Changing a nanobody's interface with a MoaD/ThiS family protein

The target was a Sphingomonas protein, or possibly one domain of it, from the MoaD/ThiS family of small, ubiquitin-like sulfur carriers.

Target sequence: MKVRSYGKLADLLGQERIVHLQAPCTVAELRACLAAECPEAAQPLASRRVLACVGDLVVPDNHVVAPGETVEFLAPVSGG

Starting nanobody (VHH): QVQLQESGGGLVQAGGSLRLSCAASGSISSILASGWYRQAPGKQRELLASILLGAYIRYADSVKDRFTISRDNAKNTVYLQINSLKPEDTAVYYCNSVILDEDDDLKFYWGQGTQVTVSS

The site combined strand residues Y6, L51, C53, E72 and L74 with neighbouring loops, including R48–R49, D56–P60 and P76–V77. Much of it was nonpolar, with basic and acidic groups alongside. Numbering runs sequentially along each chain and follows no antibody scheme.

All structures and binding effects here were computed, and none should be taken as an experimental finding. Changes always refer to the binder, and each trial was compared with the working design, the best one up to that point.

Trial 1. L52Y replaced a CDR2 leucine that lay against target V58 and L74. What it produced was essentially unaltered predicted binding, and the starting design stayed. The tyrosine kept both contacts, reached target C53 and hydrogen-bonded to the backbone of target D56. There seemed to be room for a ring, but the added contacts brought no evident benefit.

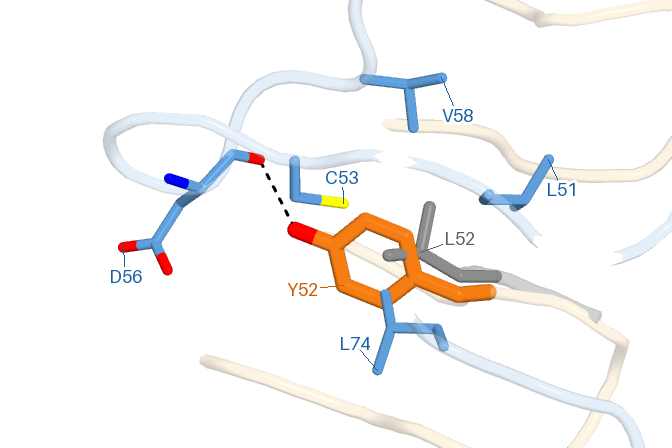
L52Y beside target L51, C53, D56, V58 and L74, with the old side chain in gray, the new one in orange and target residues in blue. Dashes in these pictures mark polar contacts in a single prediction; the text follows the consensus of the predictions, so the two can differ.

Trial 2. S30Y/S34N/F108W changed two CDR1 serines and a CDR3 phenylalanine. S30 grazed target R49, S34 had no stable contact, and F108 rested on target V58, V59 and P60. This variant was predicted to bind more tightly and became the working design. Y30 packed against target R49, N34 still had no steady partner, and W108 covered target V58 and P60, while binder L52 and V98 lost touch with target V58. A ring lying along an arginine is a plausible gain, as is a broader ring on a nonpolar patch, but the changes could not be credited separately.

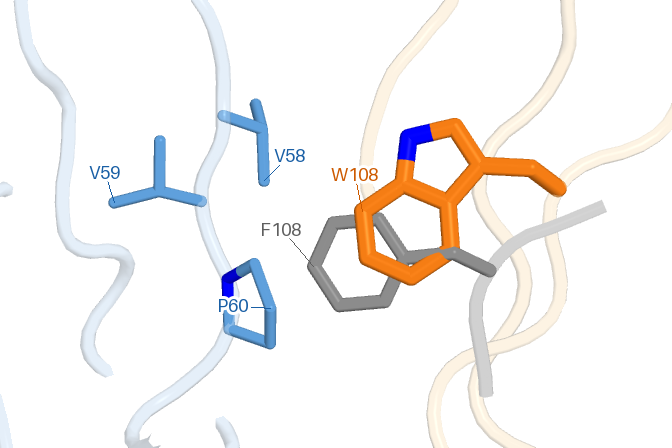
F108W with target V58, V59 and P60.

Trial 3. Y30S/L32N/L53N removed the tyrosine from target R49, a CDR1 leucine from target L51, and a CDR2 leucine from among target L51, L74, A75 and P76. Following these changes, predicted binding was reduced, and they were dropped. S30 hydrogen-bonded to target R49, N32 stayed against target L51, and N53 bonded to the backbone of target R49 and L74 while still touching L51 and P76. Polar groups must shed water to form such bonds, which probably repaid too little of the lost nonpolar packing.

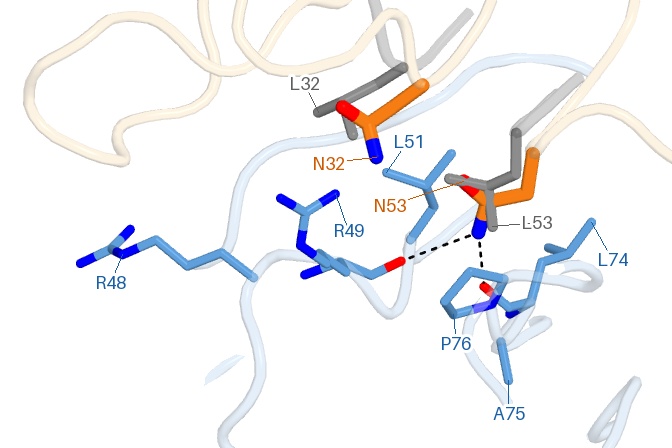
L53N and L32N near target R48, R49, L51, L74, A75 and P76.

Trial 4. Y56F/L100S/D104G touched CDR2 and CDR3. Y56 sat against target Y6, L74 and V77 and hydrogen-bonded to the backbone of target A75. L100 leaned on target R48, and the backbone of D104 bonded to that arginine. The result was much weaker predicted binding, so the variant was set aside. No reliable pose emerged. The missing hydroxyl, lost packing on target R48 or a floppier CDR3 could each have contributed.

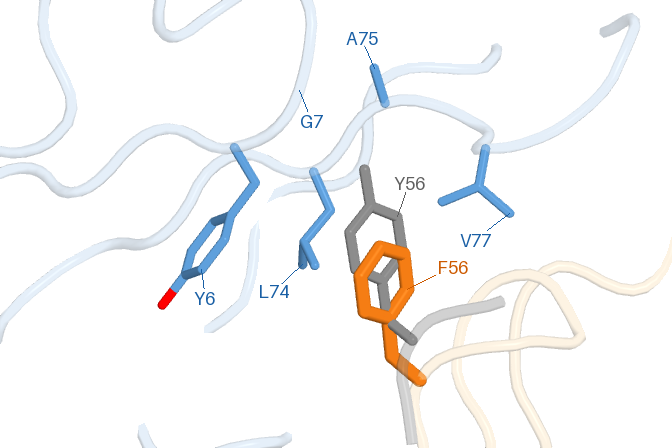
Y56F with target Y6, G7, L74, A75 and V77.

Trial 5. L53N/R58N/W108F altered the leucine among target L51, L74, A75 and P76, the CDR2 arginine salt-bridged to target D56 and E72, and the tryptophan on target V58 and P60. The variant was expected to bind far less tightly and was not kept. Its position on the target was uncertain. Both N53 and F108 had appeared in well-defined complexes before, which cast suspicion on R58N without isolating it.

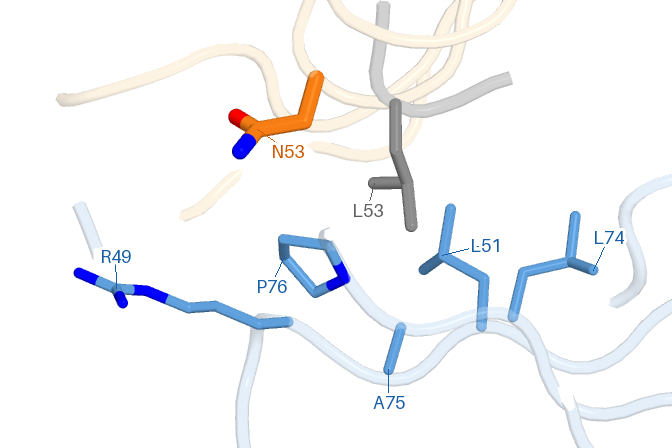
L53N with target R49, L51, L74, A75 and P76.

Trial 6. R58N alone replaced the arginine paired with target D56 and E72. Predicted binding fell sharply, and the arginine was retained. The variant could not be placed with confidence. Asparagine is short and neutral, so it presumably lacked both the reach and the charge to engage the two carboxylates.

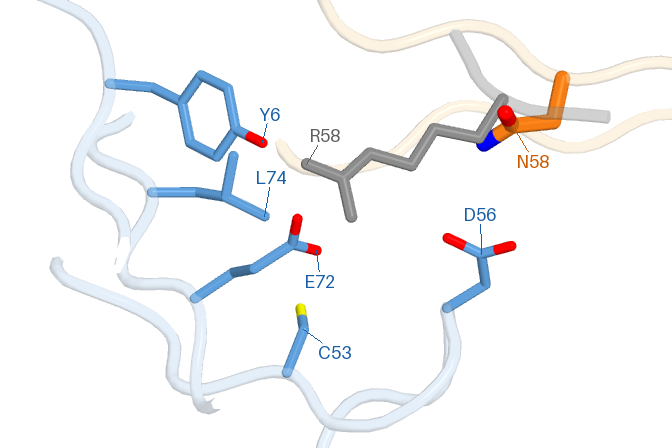
R58N with target Y6, C53, D56, E72 and L74.

Trial 7. Y56N replaced the ring that lay on target Y6, L74 and V77 and bonded to the target A75 backbone. This produced far weaker predicted binding and was rejected. No dependable complex was obtained. An amide can hydrogen-bond, but it probably could neither cover that surface nor reach as far as the tyrosine hydroxyl.

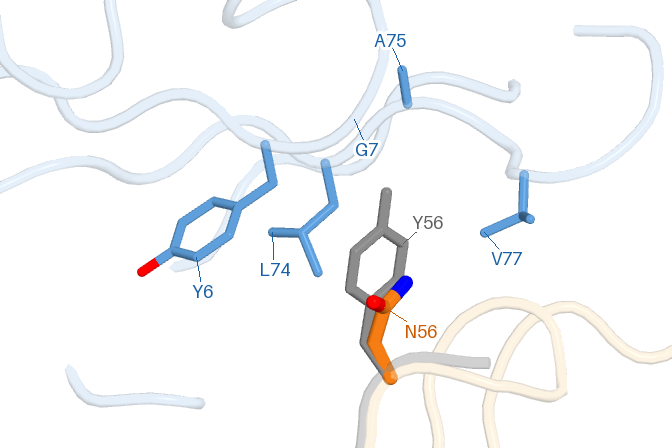
Y56N laid onto the earlier design's pose, with target Y6, G7, L74, A75 and V77.

Trial 8. L52Q put an amide in place of the leucine, which now contacted target L74. The variant was predicted to bind much less tightly, and the working design stood. Its pose was unresolved. A polar group beside a target leucine might have been costly, although position 52 had accepted tyrosine and its hydroxyl earlier.

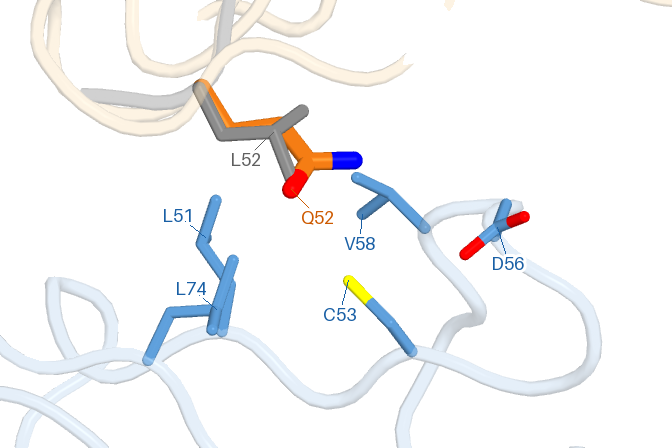
L52Q with target L51, C53, D56, V58 and L74.

Trial 9. L52N tried a shorter amide at the same contact with target L74. Following this change, predicted binding was about the same, and leucine stayed. N52 still touched target L74, while binder V98 regained target V58 and W108 reached target V59. Polarity alone therefore could not account for the glutamine result. Asparagine is closer to leucine in shape, but the much larger tyrosine had also been tolerated, and the contacts did not explain the pattern.

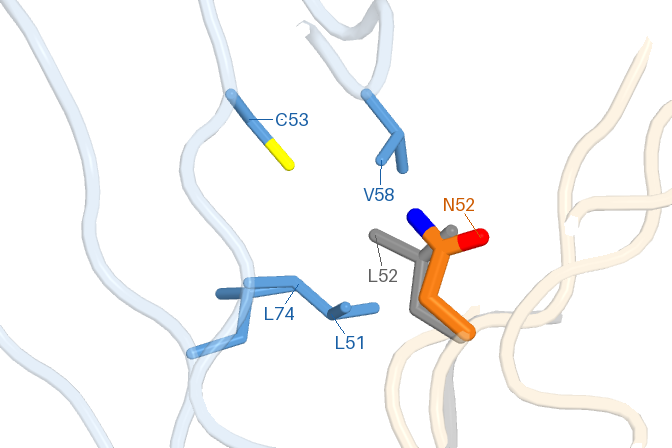
L52N with target L51, C53, V58 and L74.

Trial 10. L53A/R58Q/D104L trimmed the leucine on target L51 and L74–P76, neutralized the partner of target D56 and E72, and replaced the aspartate whose backbone bonded to target R48. The outcome was a large loss of predicted binding, and none was carried forward. The binder had no convincing placement. Given trial 6, losing the salt bridges may have been enough, leaving the other changes hard to judge.

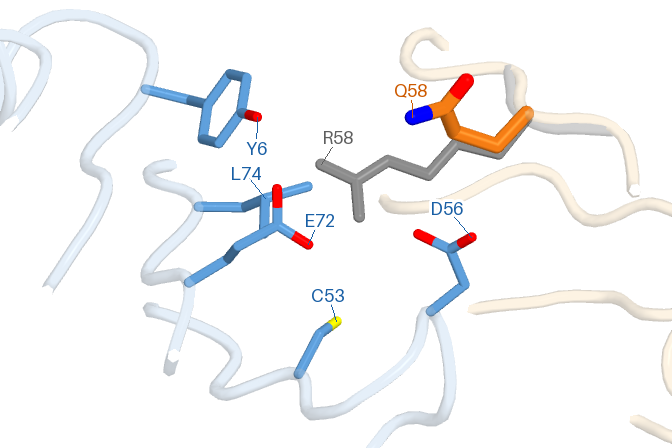
R58Q laid onto the earlier design's pose, with target Y6, C53, D56, E72 and L74.

Trial 11. L53W/Y56G/L106I enlarged the side chain on target L51 and L74–P76, removed the ring from target Y6, L74 and V77, and reshaped a CDR3 leucine that only brushed target P60. This variant was expected to bind far less tightly and was discarded. The modelling gave no trustworthy arrangement. Losing Y56 was a likely cause, though tryptophan may also have crowded position 53.

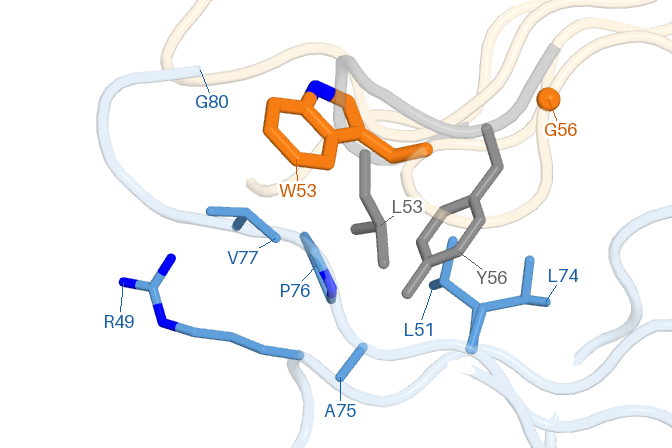
L53W and Y56G with target R49, L51, L74, A75, P76, V77 and G80.

Trial 12. L32M replaced the CDR1 leucine resting on target L51. Predicted binding was greatly enhanced, and this became the working design. M32 contacted both target R49 and L51, and binder L52 now also met target L51. The longer, unbranched methionine probably fitted between the target's leucine and the aliphatic stem of its arginine while keeping the contact nonpolar.

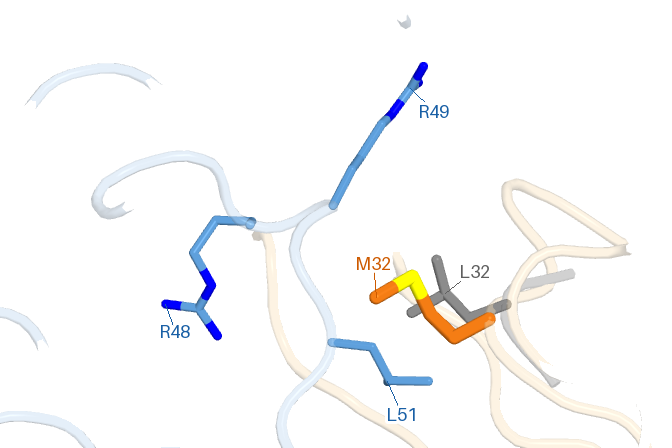
L32M with target R48, R49 and L51.

Trial 13. L52K/R58L/L100W changed the leucine on target L51 and L74, the arginine bridging target D56 and E72, and the leucine on target R48. Together they produced much weaker predicted binding and were not adopted. K52 contacted target C53, V58 and L74 and bonded to the target D56 backbone. L58 merely rested against target D56, and W100 stayed on target R48, which binder D104 no longer engaged. The lost salt bridges were again a likely cause, and the nearby lysine did not replace them.

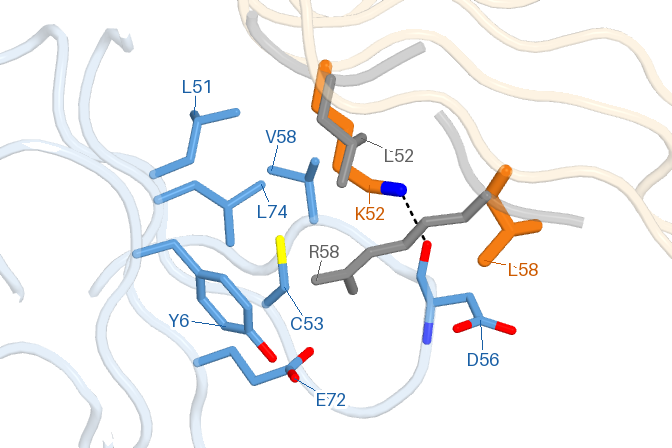
L52K and R58L with target Y6, L51, C53, D56, V58, E72 and L74.

Trial 14. M32R/R58N/K107D replaced the methionine on target R49 and L51, the arginine on target D56 and E72, and a CDR3 lysine with no lasting contact. The variant was predicted to bind far less tightly, so the working design was unchanged. No clear binding mode was found. R58N had already been damaging alone, and a positive charge near target R49 may have added repulsion.

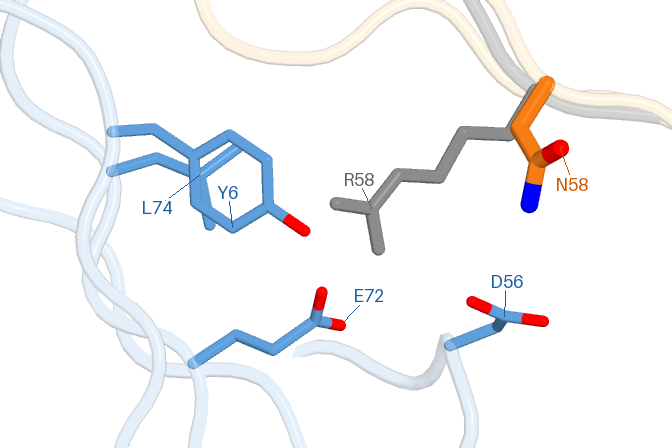
R58N laid onto the earlier design's pose, with target Y6, D56, E72 and L74.

Trial 15. L53G/Y56A/D104S shrank three side chains. L53 lay on target L51 and L74–P76, while Y56 covered target Y6, L74 and V77 and bonded to the target G7 and A75 backbone. D104 packed against target R48 and bonded to it through its own backbone. Predicted binding was severely reduced, and the changes were dropped. The complex was poorly defined, probably because so much of the CDR2 packing surface had gone.

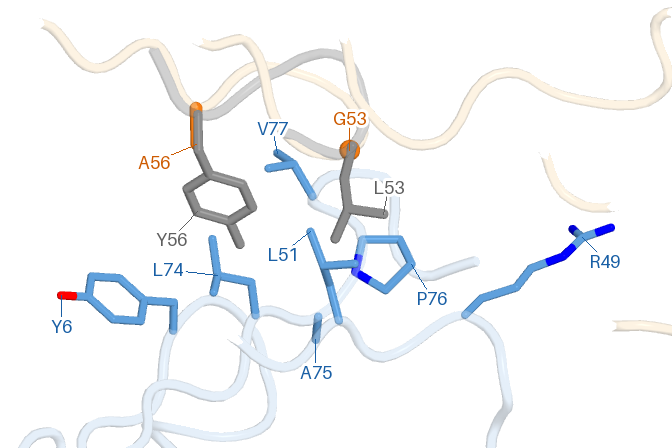
Y56A and L53G laid onto the earlier design's pose, with target Y6, R49, L51, L74, A75, P76 and V77.

Trial 16. Y30M replaced the CDR1 ring lying on target R49. It gave weaker predicted binding, and tyrosine was kept. M30 still touched target R49, but binder L52 lost its contact with target L51. A flat aromatic face may suit the arginine better than a flexible chain does, which would also fit the results with serine here.

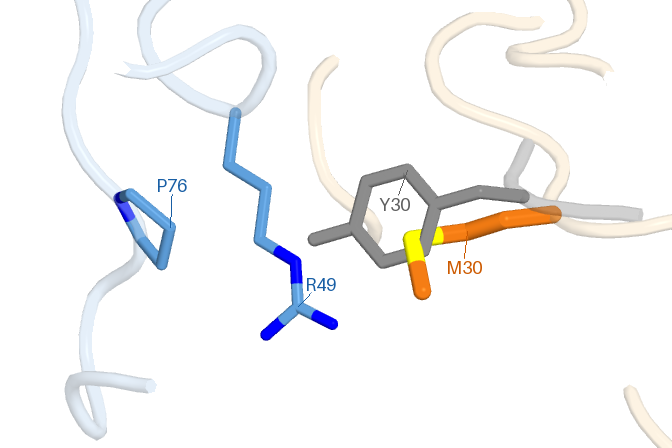
Y30M with target R49 and P76.

Trial 17. L53F changed only the leucine nestled among target L51, L74, A75 and P76. This variant was expected to bind much less tightly and was not retained. It could not be positioned reliably. Since phenylalanine is also nonpolar, shape was the likely problem. The similarly sized asparagine had at least fitted in trial 3, whereas a rigid ring may not have.

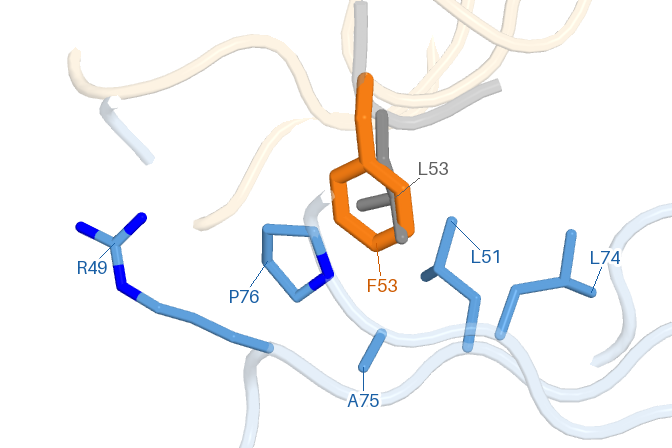
L53F with target R49, L51, L74, A75 and P76.

Trial 18. L106Y replaced the CDR3 leucine that only skimmed target V58, V59 and P60. Following this change, predicted binding was enhanced, and the variant became the working design. Y106 packed against target R48, L51 and V58 and hydrogen-bonded to the target R48 backbone. Tyrosine apparently had the reach to fill underused space, covering nonpolar surface while finding a polar partner.

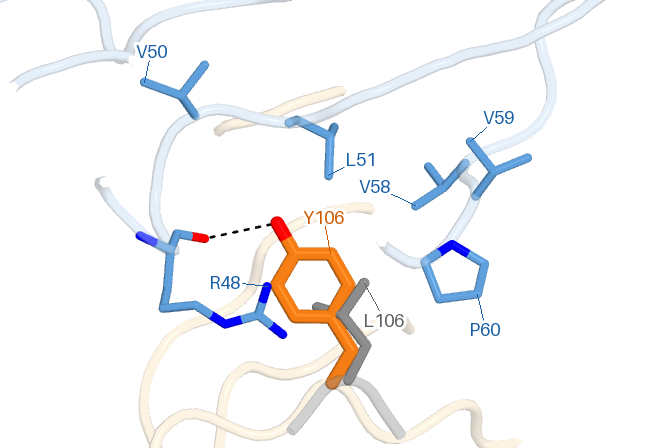
L106Y with target R48, V50, L51, V58, V59 and P60.

The best design overall was that of trial 18, carrying S30Y/L32M/S34N/L106Y/F108W. It was predicted to bind far more tightly than the starting nanobody, with a confidently modelled interface.

Final sequence: QVQLQESGGGLVQAGGSLRLSCAASGSISYIMANGWYRQAPGKQRELLASILLGAYIRYADSVKDRFTISRDNAKNTVYLQINSLKPEDTAVYYCNSVILDEDDDYKWYWGQGTQVTVSS

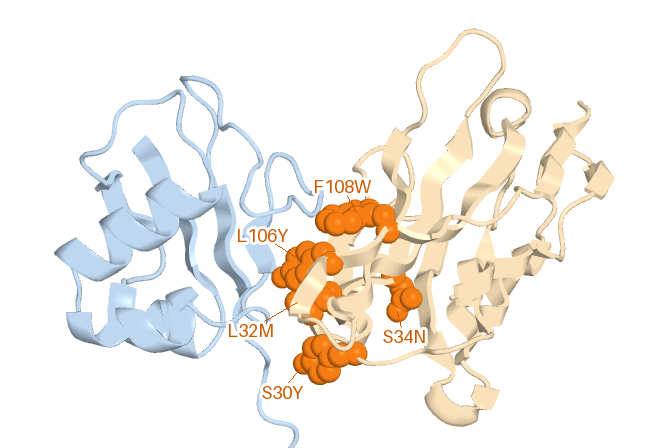
The final complex, with the target in pale blue, the binder in pale orange and side chains that differ from the start as orange spheres.

For this target, the predictions favored keeping three CDR2 side chains: a long, positive R58 for target D56 and E72, a compact, nonpolar L53 among target L51 and L74–P76, and Y56, whose ring covered target Y6, L74 and V77 with hydrogen bonding to nearby backbone. Around them, the predictions favored an aromatic residue at binder position 30 against target R49, methionine at 32 across target R49 and L51, and tyrosine at 106 spanning target R48, L51 and V58. Binder W108 on target V58 and P60, and L100 and D104 on target R48, also contributed contacts, but were never tested alone. Position 52 accepted tyrosine or asparagine without gain and did not accept glutamine.

The predictions argued against neutralizing binder position 58, shrinking 56, putting a ring at 53, or trading nonpolar packing around target L51 for small polar groups. New hydrogen bonds did not by themselves improve a design, and the gains came with larger or longer side chains that extended the packing while the CDR2 core stayed intact.